Biochemist: The target is a bacterial SCP orthologue domain-containing protein from Actinomycetes.

Target sequence: MARRRIDPADGTLALAAWRRDPTGVGRKTLATAVRFTLEELGERAPGNSVEVRVPPFGVTQCIPGPRHTRGTPPNVVETDPATWLALATAGTTWERAMADGAIDASGTRADLGAVLPLFSGA

Starting nanobody, numbered sequentially rather than by an antibody scheme: QLQLVESGGGLVQAGGSLRLSCTASGSFELMGWFRQGPGKEREFVAVISKRGGITYYVDSVKGRFTISRDNAKNTLYLQMNSLKSEDTAVYYCAATRDYYDYDFDYWGKGTRVTVSS

The structures and binding effects here are all computed, and would need confirming by experiment.

What does D98R do in the binder's CDR3 loop?

Structural biologist: It is predicted to diminish binding. Binder D98 has no stable contact with the target, yet with arginine there the nanobody cannot be placed reliably. The contacts don't explain why. The starting design remains the running best.

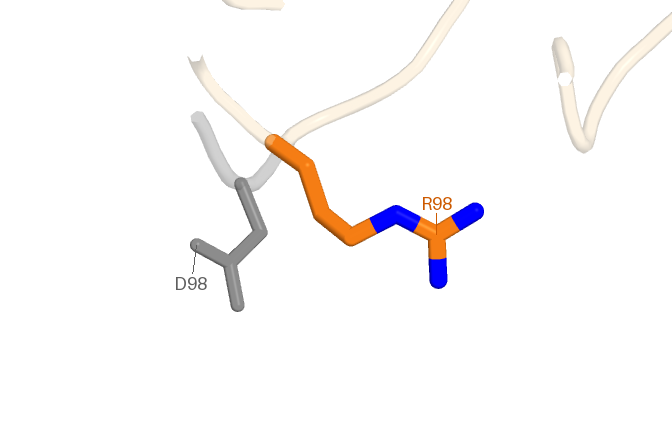
D98R is shown with the old side chain in gray and the new in orange; target residues, blue in the close-ups, are too distant to appear here. The close-ups each come from a single predicted structure, whose polar contacts are dashed; the description keeps to bonds found in a majority of the models.

Biochemist: What about Y102M, further along that loop?

Structural biologist: That change is expected to help, and it joins the running best. Binder Y102 lies against the target's F57, G58 and V59 strand, while methionine keeps F57 and reaches P56 in the adjoining loop. A flexible, nonpolar side chain may fit this hydrophobic surface more easily than a rigid ring.

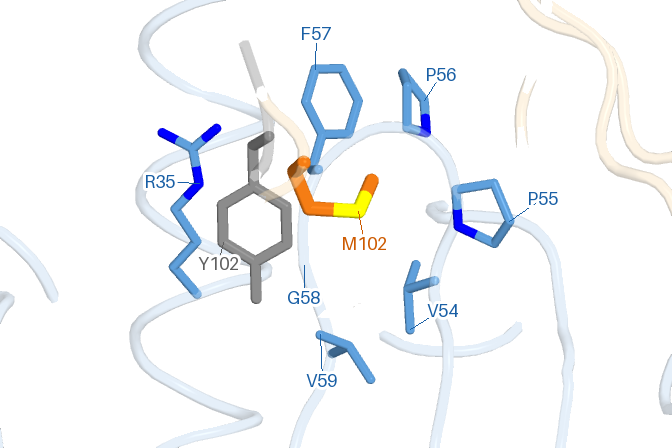
Y102M is shown with target P55, P56, F57, G58 and V59.

Biochemist: And R51Y/G52M, in CDR2?

Structural biologist: The pair is predicted to diminish binding sharply, so it is dropped. Binder R51 rests against target V76 and hydrogen-bonds to S106, and the backbone of binder G52 hydrogen-bonds to target E78. The variant has no dependable binding orientation. Lost polar contacts or crowding where glycine sat could be responsible, but the two changes can't be separated.

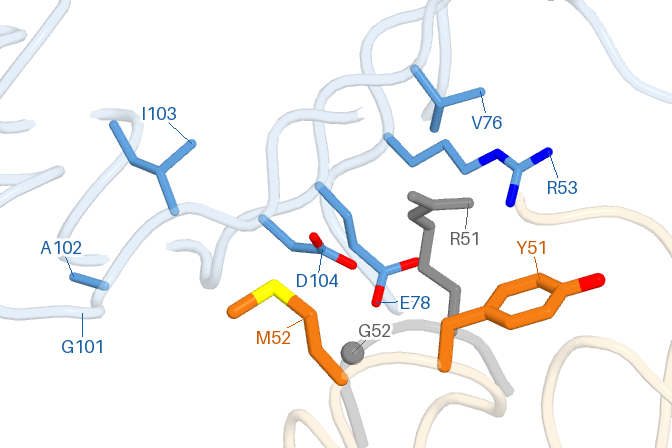
R51Y/G52M is shown with target R53, V76, E78 and D104.

Biochemist: How does Y56G fare, just past CDR2?

Structural biologist: It is expected to hurt badly. The ring of binder Y56 lies against target R27, L30, P56 and F57, and with glycine no convincing complex emerges. Removing the side chain probably strips the cover from a largely hydrophobic patch. Tyrosine stays.

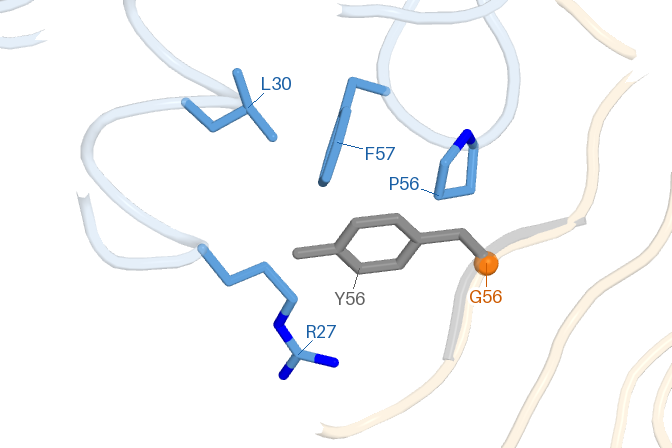
Y56G is overlaid on the earlier design's pose, beside target R27, L30, P56 and F57.

Biochemist: What happens with S49T/G53R in CDR2?

Structural biologist: This variant is predicted to boost binding greatly, and both changes carry forward. Binder S49 touches target P55 and hydrogen-bonds to E78, whereas threonine simply sits against E78. Binder G53 only grazes E78, but the new arginine forms a salt bridge with D104 on a target strand.

The neighbors adjust too. Binder R51 leaves target V76 and S106, and binder G52 loses its backbone bond to E78. Meanwhile binder F44 gains target P56, and binder I54 gains target D104. The new charge pair plausibly contributes, though neither change is tested alone.

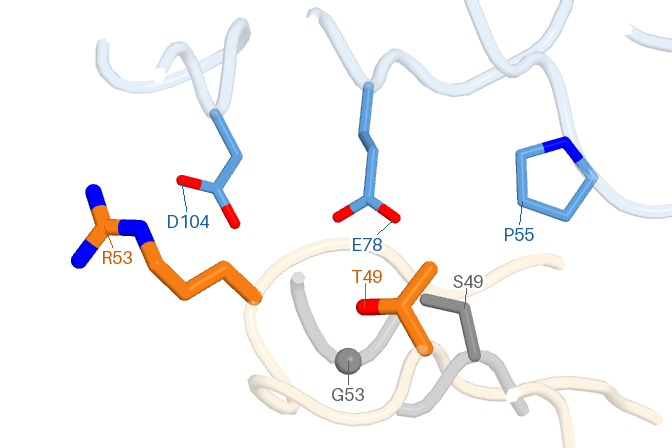
S49T/G53R is shown with target P55, E78 and D104.

Biochemist: What about I54G/Y100G, with a change each in CDR2 and CDR3?

Structural biologist: Together they are expected to hurt severely, and neither is kept. Binder I54 nestles against target E78, T79, D80 and D104, while binder Y100 hydrogen-bonds to target E51 and Q61. Without those side chains, the nanobody's position becomes uncertain. Glycines remove contact surface and may loosen both loops, but either change could dominate.

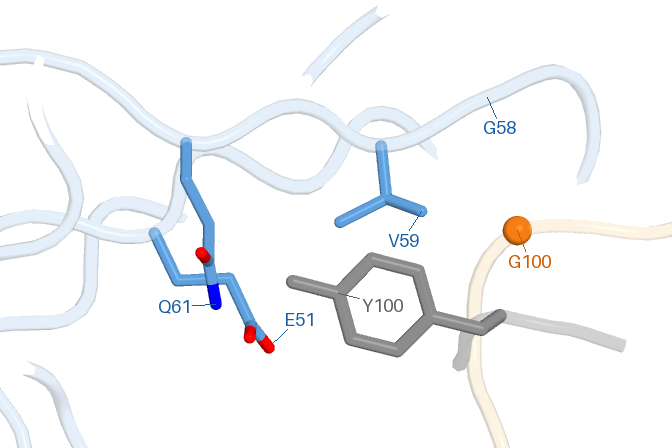
Y100G is overlaid on the earlier design's pose, near target E51, G58, V59 and Q61.

Biochemist: And R51N/Y99A, in the same two loops?

Structural biologist: Predicted binding diminishes steeply, leaving the running best unchanged. Binder R51 now makes a salt bridge with target D104, and binder Y99 lies against the target's R53 while hydrogen-bonding to its E78. The variant yields no trustworthy placement. Asparagine lacks the charge and alanine lacks the ring and hydroxyl, so both losses may matter.

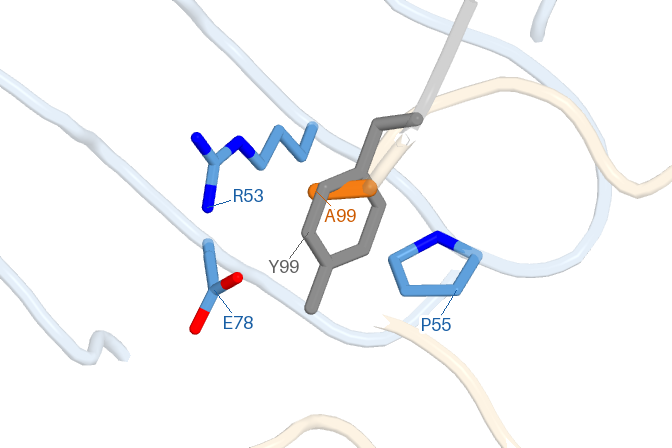
Y99A is overlaid on the earlier design's pose, with target R53, P55 and E78.

Biochemist: What does Y99Q do by itself?

Structural biologist: It is expected to hurt a great deal, so tyrosine stays. The contacts with target R53 and E78 disappear, and glutamine finds no lasting partner. Binder Y100 also loses its hydrogen bond to target E51. Being able to hydrogen-bond seems insufficient here, perhaps because the ring supplies reach and a flat face for the target's arginine.

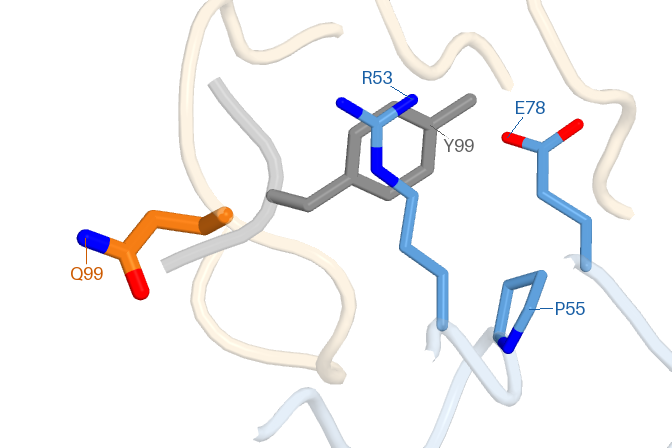
Y99Q is shown with target R53, P55 and E78.

Biochemist: How about L30D, in the binder's CDR1?

Structural biologist: That is predicted to diminish binding, and it is set aside. Binder L30 makes a nonpolar contact with target P55, whereas aspartate puts a negative charge near target E78. The hydrogen bonds from binder Y99 to target E78 and from binder Y100 to target E51 also go. Repulsion may be unsettling the neighboring CDR3 contacts.

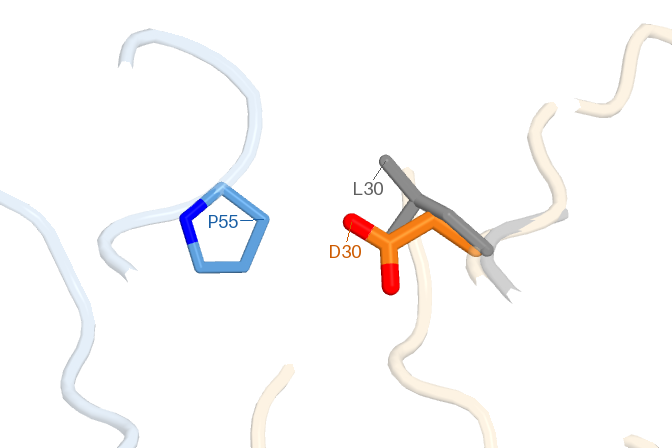
Binder L30D is shown beside target P55.

Biochemist: Back in CDR3, what does Y99I give?

Structural biologist: A large drop in predicted binding, so it isn't adopted. Isoleucine still touches target R53 but cannot make tyrosine's hydrogen bond to target E78. Taken with glutamine, this suggests that neither polarity nor hydrophobic bulk alone replaces tyrosine. Whether its shape or its hydroxyl matters more remains open.

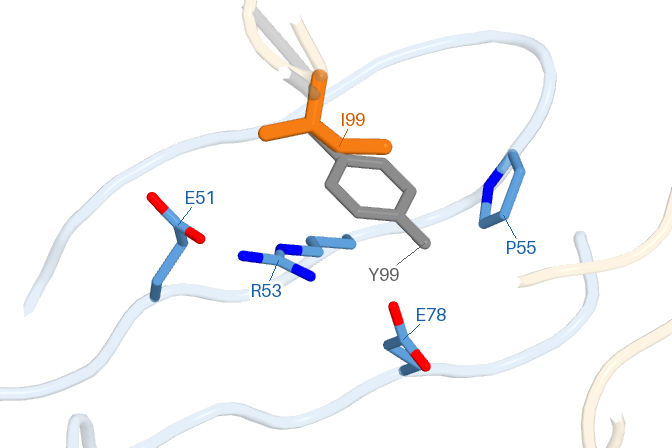
Y99I is shown with target E51, R53, P55 and E78.

Biochemist: And the combination R51H/Y99E?

Structural biologist: It is expected to hurt heavily, and the running best stands. No reliable complex replaces the one in which binder R51 pairs with target D104 and binder Y99 meets target R53 and E78. Histidine is shorter than arginine and mostly neutral, and glutamate might be repelled by E78, although their separate effects are unknown.

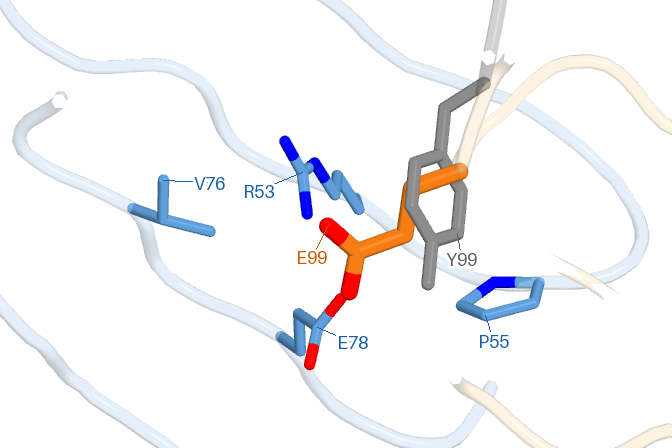
Y99E is overlaid on the earlier design's pose, with target R53, P55, V76 and E78.

Biochemist: What about Y100K, next door?

Structural biologist: Lysine is predicted to boost binding and enters the running best. It gives up tyrosine's hydrogen bonds to target E51 and Q61 and only brushes V59, while binder M102 gains contact with target R53. No salt bridge to E51 appears, so lysine's own contacts don't explain the gain. The change may let CDR3 settle better around M102.

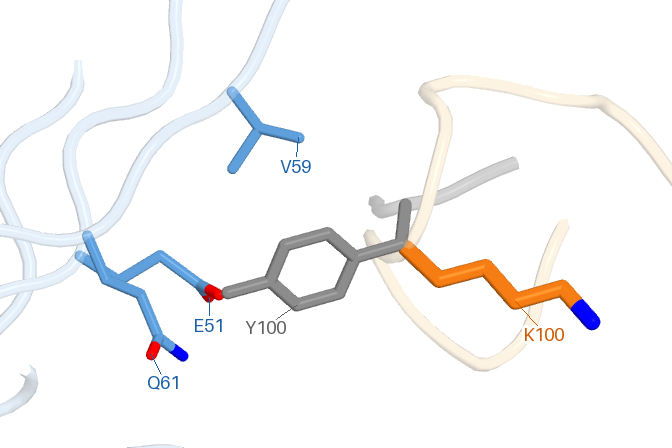
Y100K is shown with target E51, V59 and Q61.

Biochemist: How does Y56W compare?

Structural biologist: Predicted binding is essentially unchanged, so tyrosine is retained. Either ring lies against target L30, P56, F57 and P81. Given the glycine result, this patch seems to want a substantial hydrophobic side chain, with no evident reward for the larger ring.

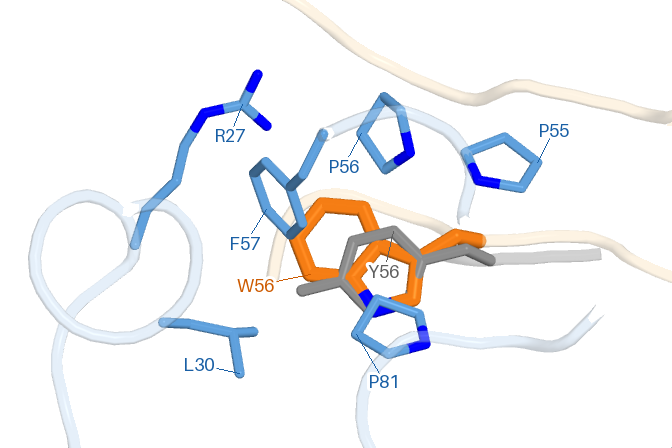
Y56W is shown with target L30, P56, F57 and P81.

Biochemist: What happens with I54Y in CDR2?

Structural biologist: Binding is predicted to diminish greatly, and isoleucine stays. Binder I54 fits against target E78, T79, D80 and D104, but with tyrosine the nanobody has no well-defined position. The long ring may be too bulky for that space, possibly disturbing the nearby salt bridges.

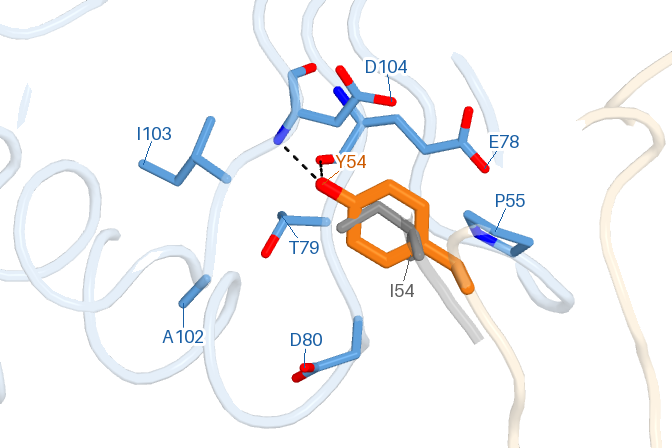
I54Y is shown with target E78, T79, D80 and D104.

Biochemist: And E29W, in CDR1?

Structural biologist: It is expected to hurt substantially and isn't kept. Binder E29 only skims target R53, whereas tryptophan lies against it, so the added contact doesn't account for the result. Glutamate may offer a longer-range attraction to that arginine, or the big ring may be hard to accommodate.

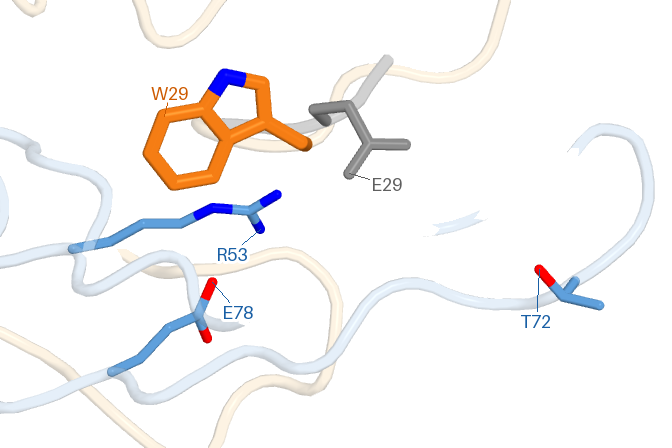
E29W is shown with target R53, T72 and E78.

Biochemist: What does M102F do in CDR3?

Structural biologist: It is predicted to diminish binding, so methionine remains. Binder M102 by now spans target R53, P55, P56, F57, G58 and V59, and phenylalanine loses R53 and F57. Both tyrosine and phenylalanine trail methionine here, which suggests that a flexible chain follows this surface better.

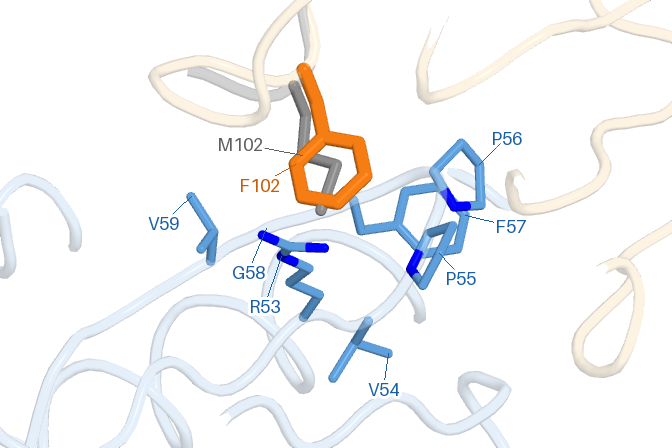
M102F is shown with target R53, P55, P56, F57, G58 and V59.

Biochemist: Which design comes out best overall?

Structural biologist: The one carrying S49T/G53R/Y100K/Y102M. It is predicted to bind far better than the starting nanobody, and its interface is modelled with confidence.

Its sequence is: QLQLVESGGGLVQAGGSLRLSCTASGSFELMGWFRQGPGKEREFVAVITKRGRITYYVDSVKGRFTISRDNAKNTLYLQMNSLKSEDTAVYYCAATRDYKDMDFDYWGKGTRVTVSS

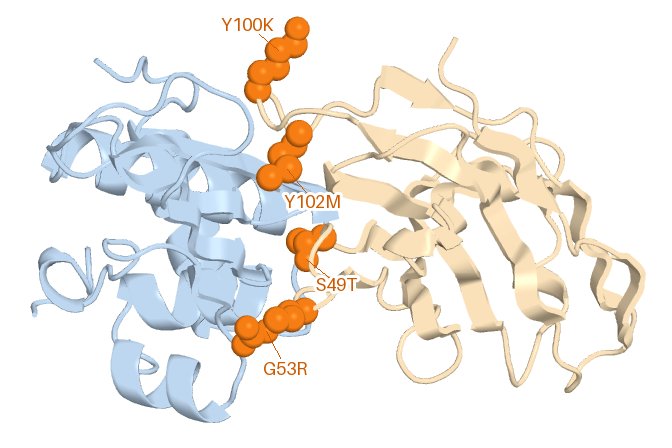
The whole final complex is shown with the target in pale blue, the binder in pale orange and the side chains changed by S49T/G53R/Y100K/Y102M as orange spheres.

Biochemist: So what does this target want from a binder?

Structural biologist: The predictions favor nonpolar cover over the target's P55, P56 and F57 region. Binder L30, F44 and V47 contribute, along with an aromatic ring at 56, either tyrosine or tryptophan, and a flexible methionine at 102.

They also favor positive charge facing target D104, supplied by binder R51 and R53, with T49 and the compact, branched I54 resting against target E78. The benefit of T49 and binder R53 is known only as a pair. Binder position 99 prefers tyrosine against target R53, although its hydrogen bond to E78 is not evident in the final model. At binder 100, lysine is preferred to tyrosine despite making little contact.

The changes to avoid in the binder are glycine at 56, an acid at 30 near target E78, bulky rings at 29, 54 or 102, and arginine at 98. Every replacement tried for Y99 is predicted to hurt badly, as is every variant lacking R51, though R51 is never changed alone.